Q: The target is an HNH endonuclease signature motif containing protein from Nocardioides.

Target sequence: MGRVGTTHTPVTADTIRTWCGTADHLVIKPVIDLHDHIHVDAYEVPDRIKEHLTLRDHTCVFPWCTRPAQSCDTDHVHPFESGGETSTDNTAPLCRRHHRAKAHGRWKLTALSPGSYLWRTPHGLHLRRDHTGTTLLPTSGHT

Starting nanobody, numbered sequentially along the chain: EVQLVESGGGVVQPGGSLRLSCVASRITSDIDVIAWYRQTPGNQRDWLATIANPDEMNYADSVKGRFTVSRDNAKNTVYLQMNSLRPEDTALYYCRDKEDGYWGQGTLVTVSS

Modelled complex:
């Protein structure tokens, strides 16, 4: 009988076993809650944020890119020098090529929610990137 | 430059409701992305909800189903409707322009009996 739900105590050991298999040496890593906000008061991105982003985003978050997050730069979505925080809410993995494309200013990135991103192309199109992939968004009412 | 002013905070009993407003002094161009955050003393700001024009709304799991974000473009205002409030919702609530990174000054919500 499955025990995933609101009462978690009887399920925890079985859940760990399922994820790790039947390990002879159980390495218990604290559960990373991908809903957690992690913030530091520095430019340098600590390993705990990078680890969080790898689990959350999996890959470079540029439209249609599949470069593994482990191979990416950690981008400040809103730039640090412009007041952007060093946090899981304001960082995302971008491979070097796409990090440079954003830095050139022709592609604009905004974080919508953890793991969900809005890109504006050089031609004004809007693309949502999330765990389901890349979706072209309809043009909103322009004023 | 965008200037954001939050309002609508106050004291409310558990189970009550409040509607917060975030008035933007200027709305530019193709997409405005406004998000709501909250902060308790000694803790980092927590993301709650995001609205992007016209049809993109996203919510943190902690508030999904209880909080609703909406926008009135004629008034340059974004709202956060907060229902079924709990004592743990007590915090300083901020809106933020996600495109330029500008924060509002915050409005205090206190949920207590």
């Amino acid at each position: 009988m499955g025990r995933v739900g609101t009462t978690h105590t009887p399920v925890t050991a079985d859940t760990i076993r399922t994820w790790c298999g039947t390990a002879d040496h159980l390495v218990i890593k604290p559960v990373i809650d991908l809903h957690d906000h992690i913030h530091v008061d520095a430019y340098e991105v600590p390993d705990r944020i990078k680890e969080h982003l790898t689990l959350r985003d999996h890959t470079c978050v540029f439209p249609w890119c599949t470069r593994p997050a482990q191979s990416c730069d950690t981008d400040h979505v809103h730039p640090f020098e412009s007041g952007g925080e060093t946090s899981t809410d304001n960082t995302a993995p971008l491979c070097r090529r796409h990090h440079r494309a954003k830095a050139h200013g022709r592609w604009k990135l905004t974080a919508l929610s953890p793991g969900s991103y809005l890109w504006r192309t050089p031609h004004g199109l809007h693309l949502r990137r999330d765990h389901t992939g890349t979706t072209l968004l309809p043009t909103s009412g322009h004023t | 430059e965008v200037q954001l002013v939050e309002s609508g905070g106050g004291v409310v009993q558990p189970g009550g409701s409040l509607r917060l407003s975030c008035v933007a002094s200027r709305i530019t161009s193709d997409i405005d992305v406004i998000a709501w955050y909250r902060q308790t003393p000694g803790n980092q700001r927590d993301w709650l909800a995001t609205i992007a024009n016209p049809d993109e709304m996203n919510y943190a799991d902690s508030v999904k189903g209880r909080f609703t974000v909406s926008r009135d473009n004629a008034k340059n205002t974004v709202y956060l409707q907060m229902n079924s409030l709990r004592p743990e919702d007590t915090a300083l609530y901020y809106c933020r322009d996600k495109e330029d990174g500008y924060w509002g000054q915050g409005t205090l919500v206190t949920v207590s009996s």

A: All structures and binding effects here are model predictions, not experimental findings.

Q: Is the binder predicted to bind better or worse after D30H in CDR1?

A: Neither, it should be similar. D30 only grazes target H142, and histidine finds no lasting partner, so the position seems to contribute little. The starting design remains the incumbent.

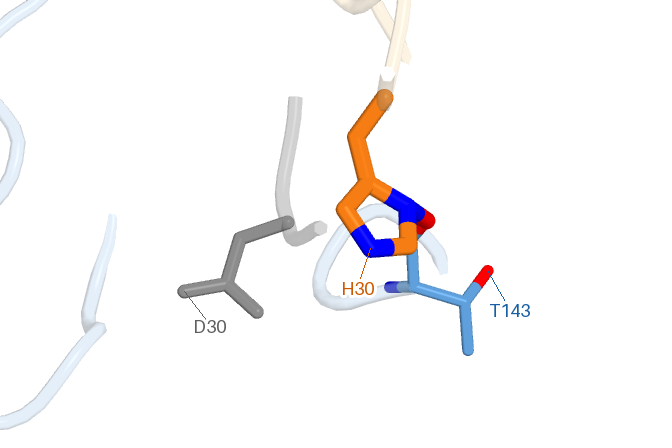
D30H near target T143, with the old binder laid onto the new pose, the old side chain gray, the new one orange and target residues blue. These views use one predicted model apiece and draw its polar contacts as dashes; some don't hold up in repeat predictions, and the text doesn't count them.

Q: What's the predicted effect of V33L, also in CDR1?

A: Negative, and strongly so. V33 rests against T110 and L112 on a target strand, whereas the leucine design cannot be placed on the target with confidence. Leucine is longer and branches farther from the backbone, so it may not fit a space that suits valine. V33 stays.

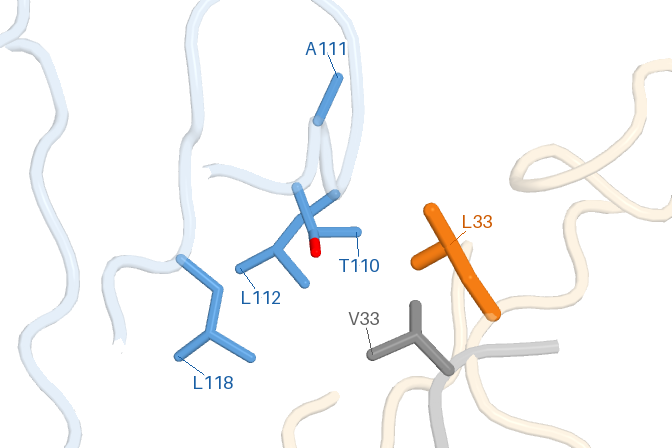
V33L with target T110, A111, L112 and L118.

Q: Do the predictions say G101S in CDR3 improves the binder?

A: It appears not; binding worsens. G101 lightly brushes target H78, and with serine there is no reliable binding pose. The loop may need glycine's small size or backbone freedom, so it is kept.

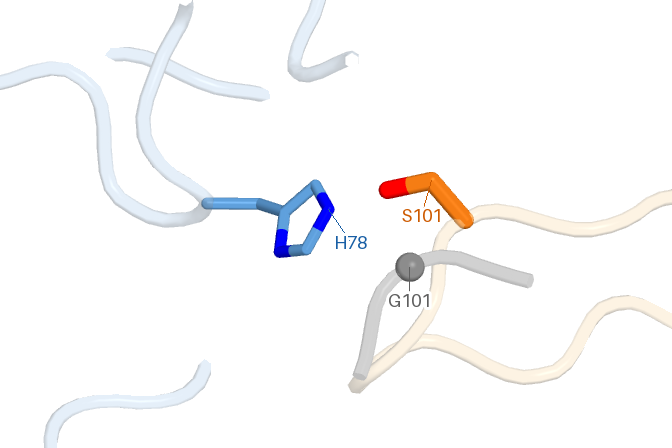
G101S beside target H78.

Q: Would you expect N58Y in CDR2 to destabilise the complex?

A: No, the complex is likely stabilised. Asparagine contacts only target S113, while tyrosine lies against both S113 and L112. Its broad ring probably buries more of that leucine's nonpolar surface. This design becomes the incumbent.

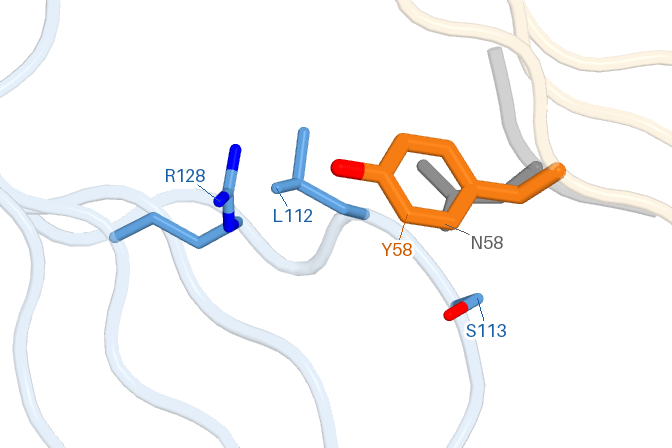
N58Y with target L112, S113 and R128.

Q: Should binding be better or worse with A52L in CDR2 and E99D in CDR3 together?

A: Better, by prediction. Alanine hardly reaches target L112, but leucine makes a proper hydrophobic contact with it. The shorter acid at 99 keeps glutamate's salt bridge to target R120 and adds a hydrogen bond to target T110. Either change could help, and their shares cannot be separated. Both enter the incumbent.

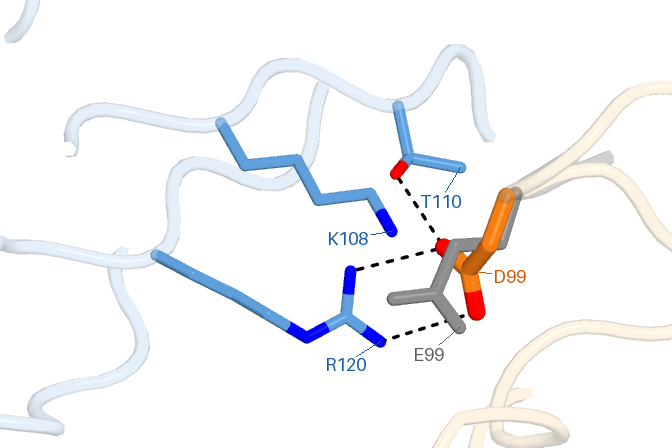
E99D with target K108, T110 and R120.

Q: What is the modelled effect of P54G in CDR2?

A: Neutral. Neither residue holds a contact with the target, and the loop appears to tolerate trading rigid proline for flexible glycine. The incumbent keeps P54.

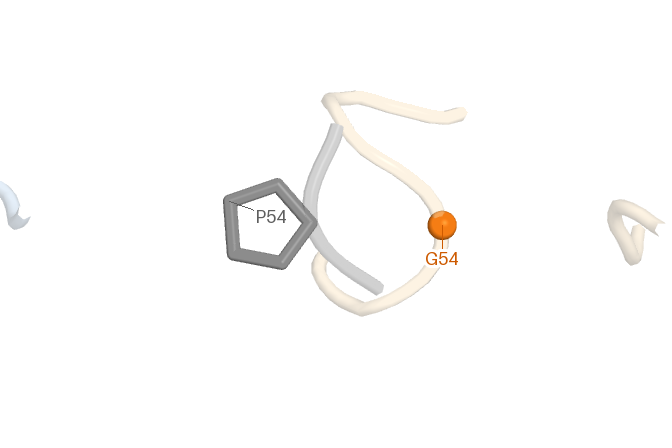
P54G, with the old binder laid onto the new pose and no target residue close enough to draw.

Q: Is the binder improved by T50Y and L52V, both in CDR2?

A: It appears not; predicted binding is far worse. In the incumbent, both residues nestle against target L112, and T50 also hydrogen-bonds to its backbone. The double mutant has no dependable pose. Tyrosine may be too bulky, or valine too short, but neither can be blamed individually. Both are dropped.

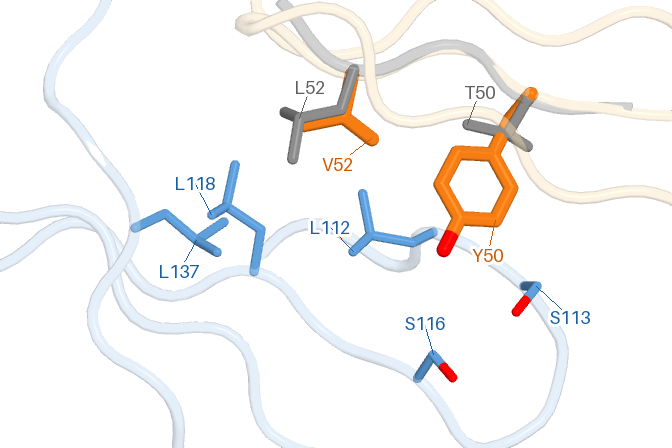
T50Y and L52V laid onto the earlier design's pose, with target L112, S113, S116, L118 and L137.

Q: Would you expect N53S in CDR2 to weaken the complex?

A: No, its stability likely stays the same. N53 touches and hydrogen-bonds to target H142, while serine has no steady partner. That histidine lies at the end of the target sequence shown, where a contact may be too mobile to matter much. N53 is retained.

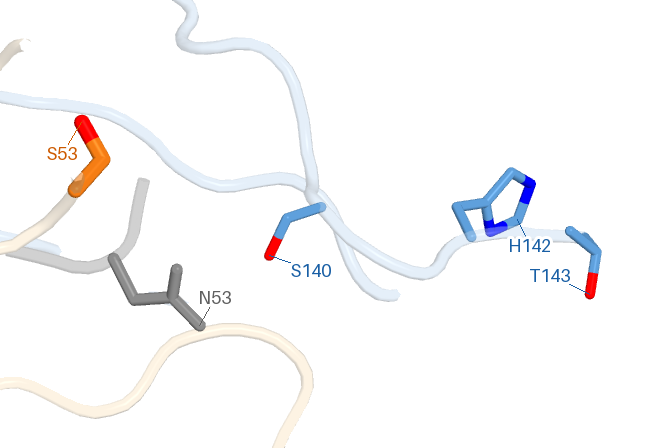
N53S with target S140, H142 and T143.

Q: Is binding predicted to be better or worse after R96P, at the base of CDR3?

A: Worse, apparently. Arginine only skims target E85, and proline makes no sustained contact. Elsewhere, binder P54 gains contacts with target P138 and T139, and binder K98 with target T110, but binder D100 loses its salt bridge to target K108. Proline may reshape the loop, and it also removes a positive charge near an acid. R96 stays.

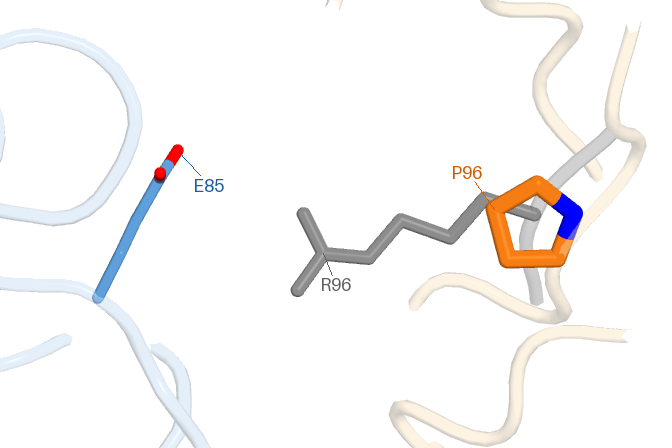
R96P near target E85.

Q: What's the expected effect of K98R in CDR3?

A: Positive. Lysine lies against target A111. Arginine keeps that contact and also reaches target D89, forming a salt bridge and a hydrogen bond to its backbone. Binder R96 now pairs with D89 too, and framework Y37 touches and hydrogen-bonds to it. Arginine's broad guanidinium group, with its several hydrogen-bond donors, plausibly organises this cluster. The design is the new incumbent.

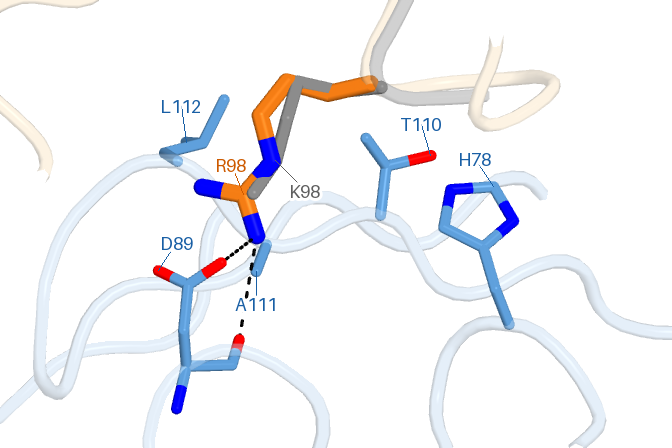
K98R with target H78, D89, T110, A111 and L112.

Q: Does R96T improve predicted binding?

A: It appears not; binding worsens. R96 now forms salt bridges with target E85 and D89, and short, uncharged threonine engages neither. Binder R98 also loses its D89 salt bridge and its contact with target A111. Framework R45 picks up target E85, apparently without making up the loss. The two CDR3 arginines seem to work together, and both remain.

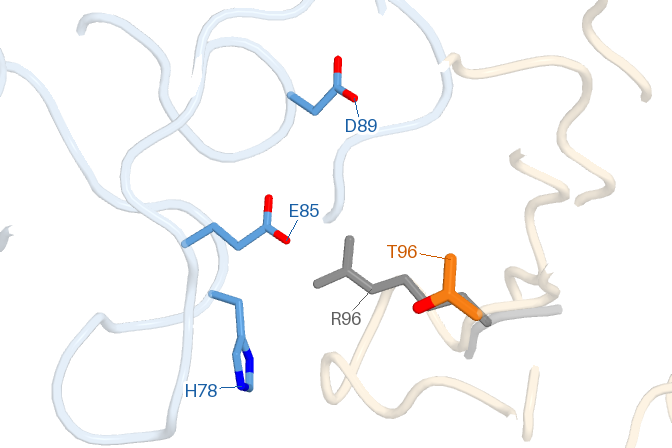
R96T with target H78, E85 and D89.

Q: Would you expect D55S in CDR2 to destabilise the complex?

A: No, stability is likely unchanged. Neither aspartate nor serine has a persistent target contact, so the charge here seems unimportant. The incumbent stands.

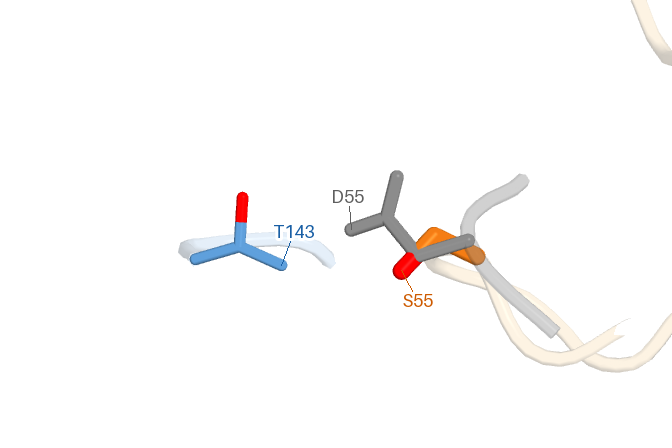
D55S near target T143.

Q: Would the binder bind better or worse after D100L in CDR3?

A: Much worse, in the prediction. The aspartate's salt bridge to target K108 gives way to a hydrogen bond from the leucine's backbone to target H78. Binder R98 gains a hydrogen bond to the backbone of target A111, but binder V33, Q44 and Y58 lose contact with target L112, H39 and S113, respectively. A hydrophobic side chain in this polar spot may shift the whole binder. D100 is kept.

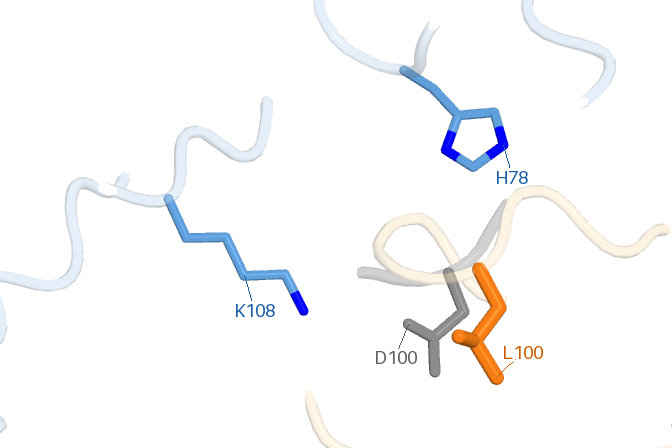
D100L with target H78 and K108.

Q: What effect is predicted for Y58P in CDR2?

A: Negative, by a wide margin. Tyrosine covers target L112 and S113, whereas proline just brushes S113, and binder R98 loses its contact with target A111. Besides removing the aromatic surface, proline may distort the backbone. Y58 stays.

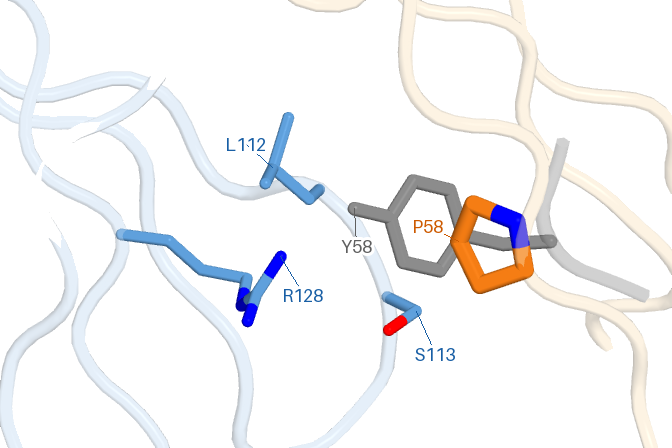
Y58P with target L112, S113 and R128.

Q: Is the binder improved by D99L in CDR3?

A: It appears not; predicted binding falls sharply. D99 forms a salt bridge with target R120, a hydrogen bond to T110 and another, through its own backbone, to K108. Leucine merely leans on T110. Binder V33 also loses target T110 and binder Y37 loses target D89, although binder R98 gains a hydrogen bond to the backbone of target A111. Leucine is close to aspartate in shape, so the missing carboxylate probably explains the drop. D99 remains.

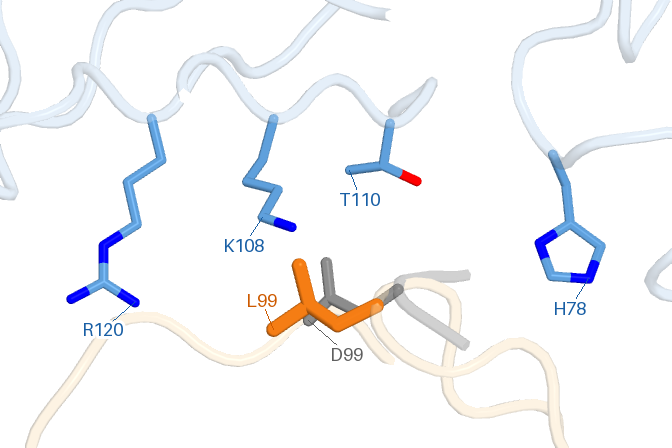
D99L with target H78, K108, T110 and R120.

Q: Would you expect D100N in CDR3 to make the complex less stable?

A: No, it likely stays about as stable. Asparagine gives up the salt bridge and only grazes target K108 and H78. The bridge therefore looks dispensable, which suggests that leucine's penalty here comes from its nonpolar character rather than the lost charge. The incumbent keeps D100.

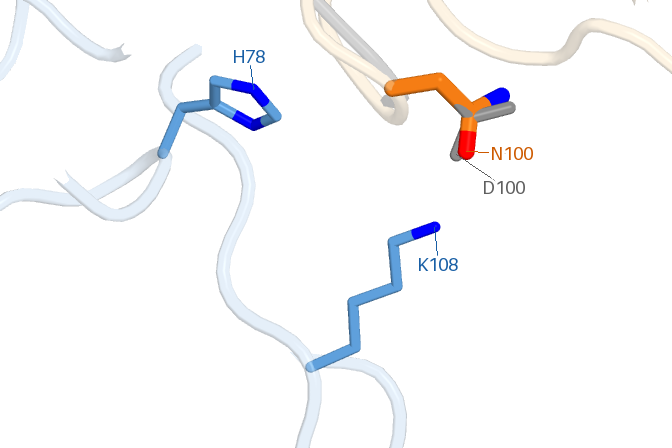
D100N with target H78 and K108.

Q: Is binding expected to be better or worse after G101A in CDR3?

A: Worse, apparently. Glycine skims target H78, while alanine sits against target G83. New hydrogen bonds link binder R98 to the backbone of target A111 and the backbone of binder D99 to target H78, but binder R96 loses its salt bridge to target E85. With serine also unfavorable, even a small side chain seems to disturb this loop. G101 stays.

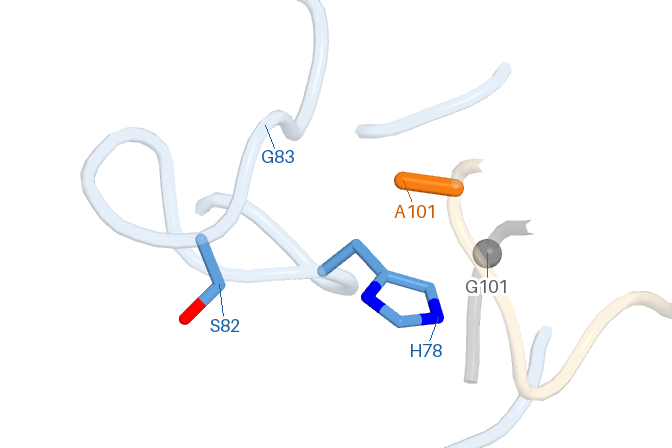
G101A with target H78, S82 and G83.

Q: Which design is best overall?

A: The incumbent carrying A52L, N58Y, K98R and E99D. It is predicted to bind far better than the starting design, with a confidently modelled interface.

Final sequence: EVQLVESGGGVVQPGGSLRLSCVASRITSDIDVIAWYRQTPGNQRDWLATILNPDEMYYADSVKGRFTVSRDNAKNTVYLQMNSLRPEDTALYYCRDRDDGYWGQGTLVTVSS

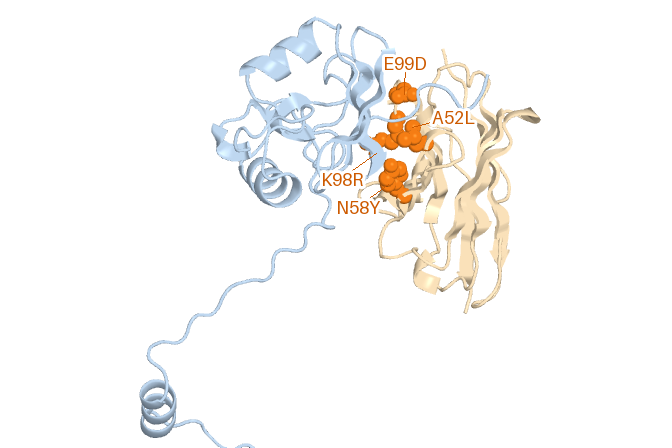
The whole final complex, with the target pale blue, the binder pale orange and side chains that differ from the start as orange spheres.

Q: What does this target want from a binder?

A: The predictions favor close-fitting cover for the target strand from T110 to S113, especially L112. The binder supplies it with a compact valine at 33, a threonine at 50 that bonds to the target backbone, a leucine at 52 and an aromatic ring at 58, although 50 and 52 are never varied alone.

They also favor complementary charges in CDR3: arginines at 96 and 98 for the target's E85 and D89, supported by binder Y37, and an acid at 99 for the target's R120 and T110. Binder position 100 seems to need a polar residue, not necessarily a charged one, and 101 does best as glycine.

Other modelled contacts are not probed by any mutation. Binder I31 meets target L118, R120 and H126, and binder E56 pairs with target R128. In the framework, W47 lies against target S113 and P114, while Q44, R45 and D61 reach target H39, H37 and H35, respectively.

The substitutions at binder positions 30, 53, 54 and 55 make little predicted difference. The changes to avoid are leucine at 33, 99 or 100, tyrosine at 50 combined with valine at 52, proline at 58, loss of the arginine at 96, and even a small side chain at 101.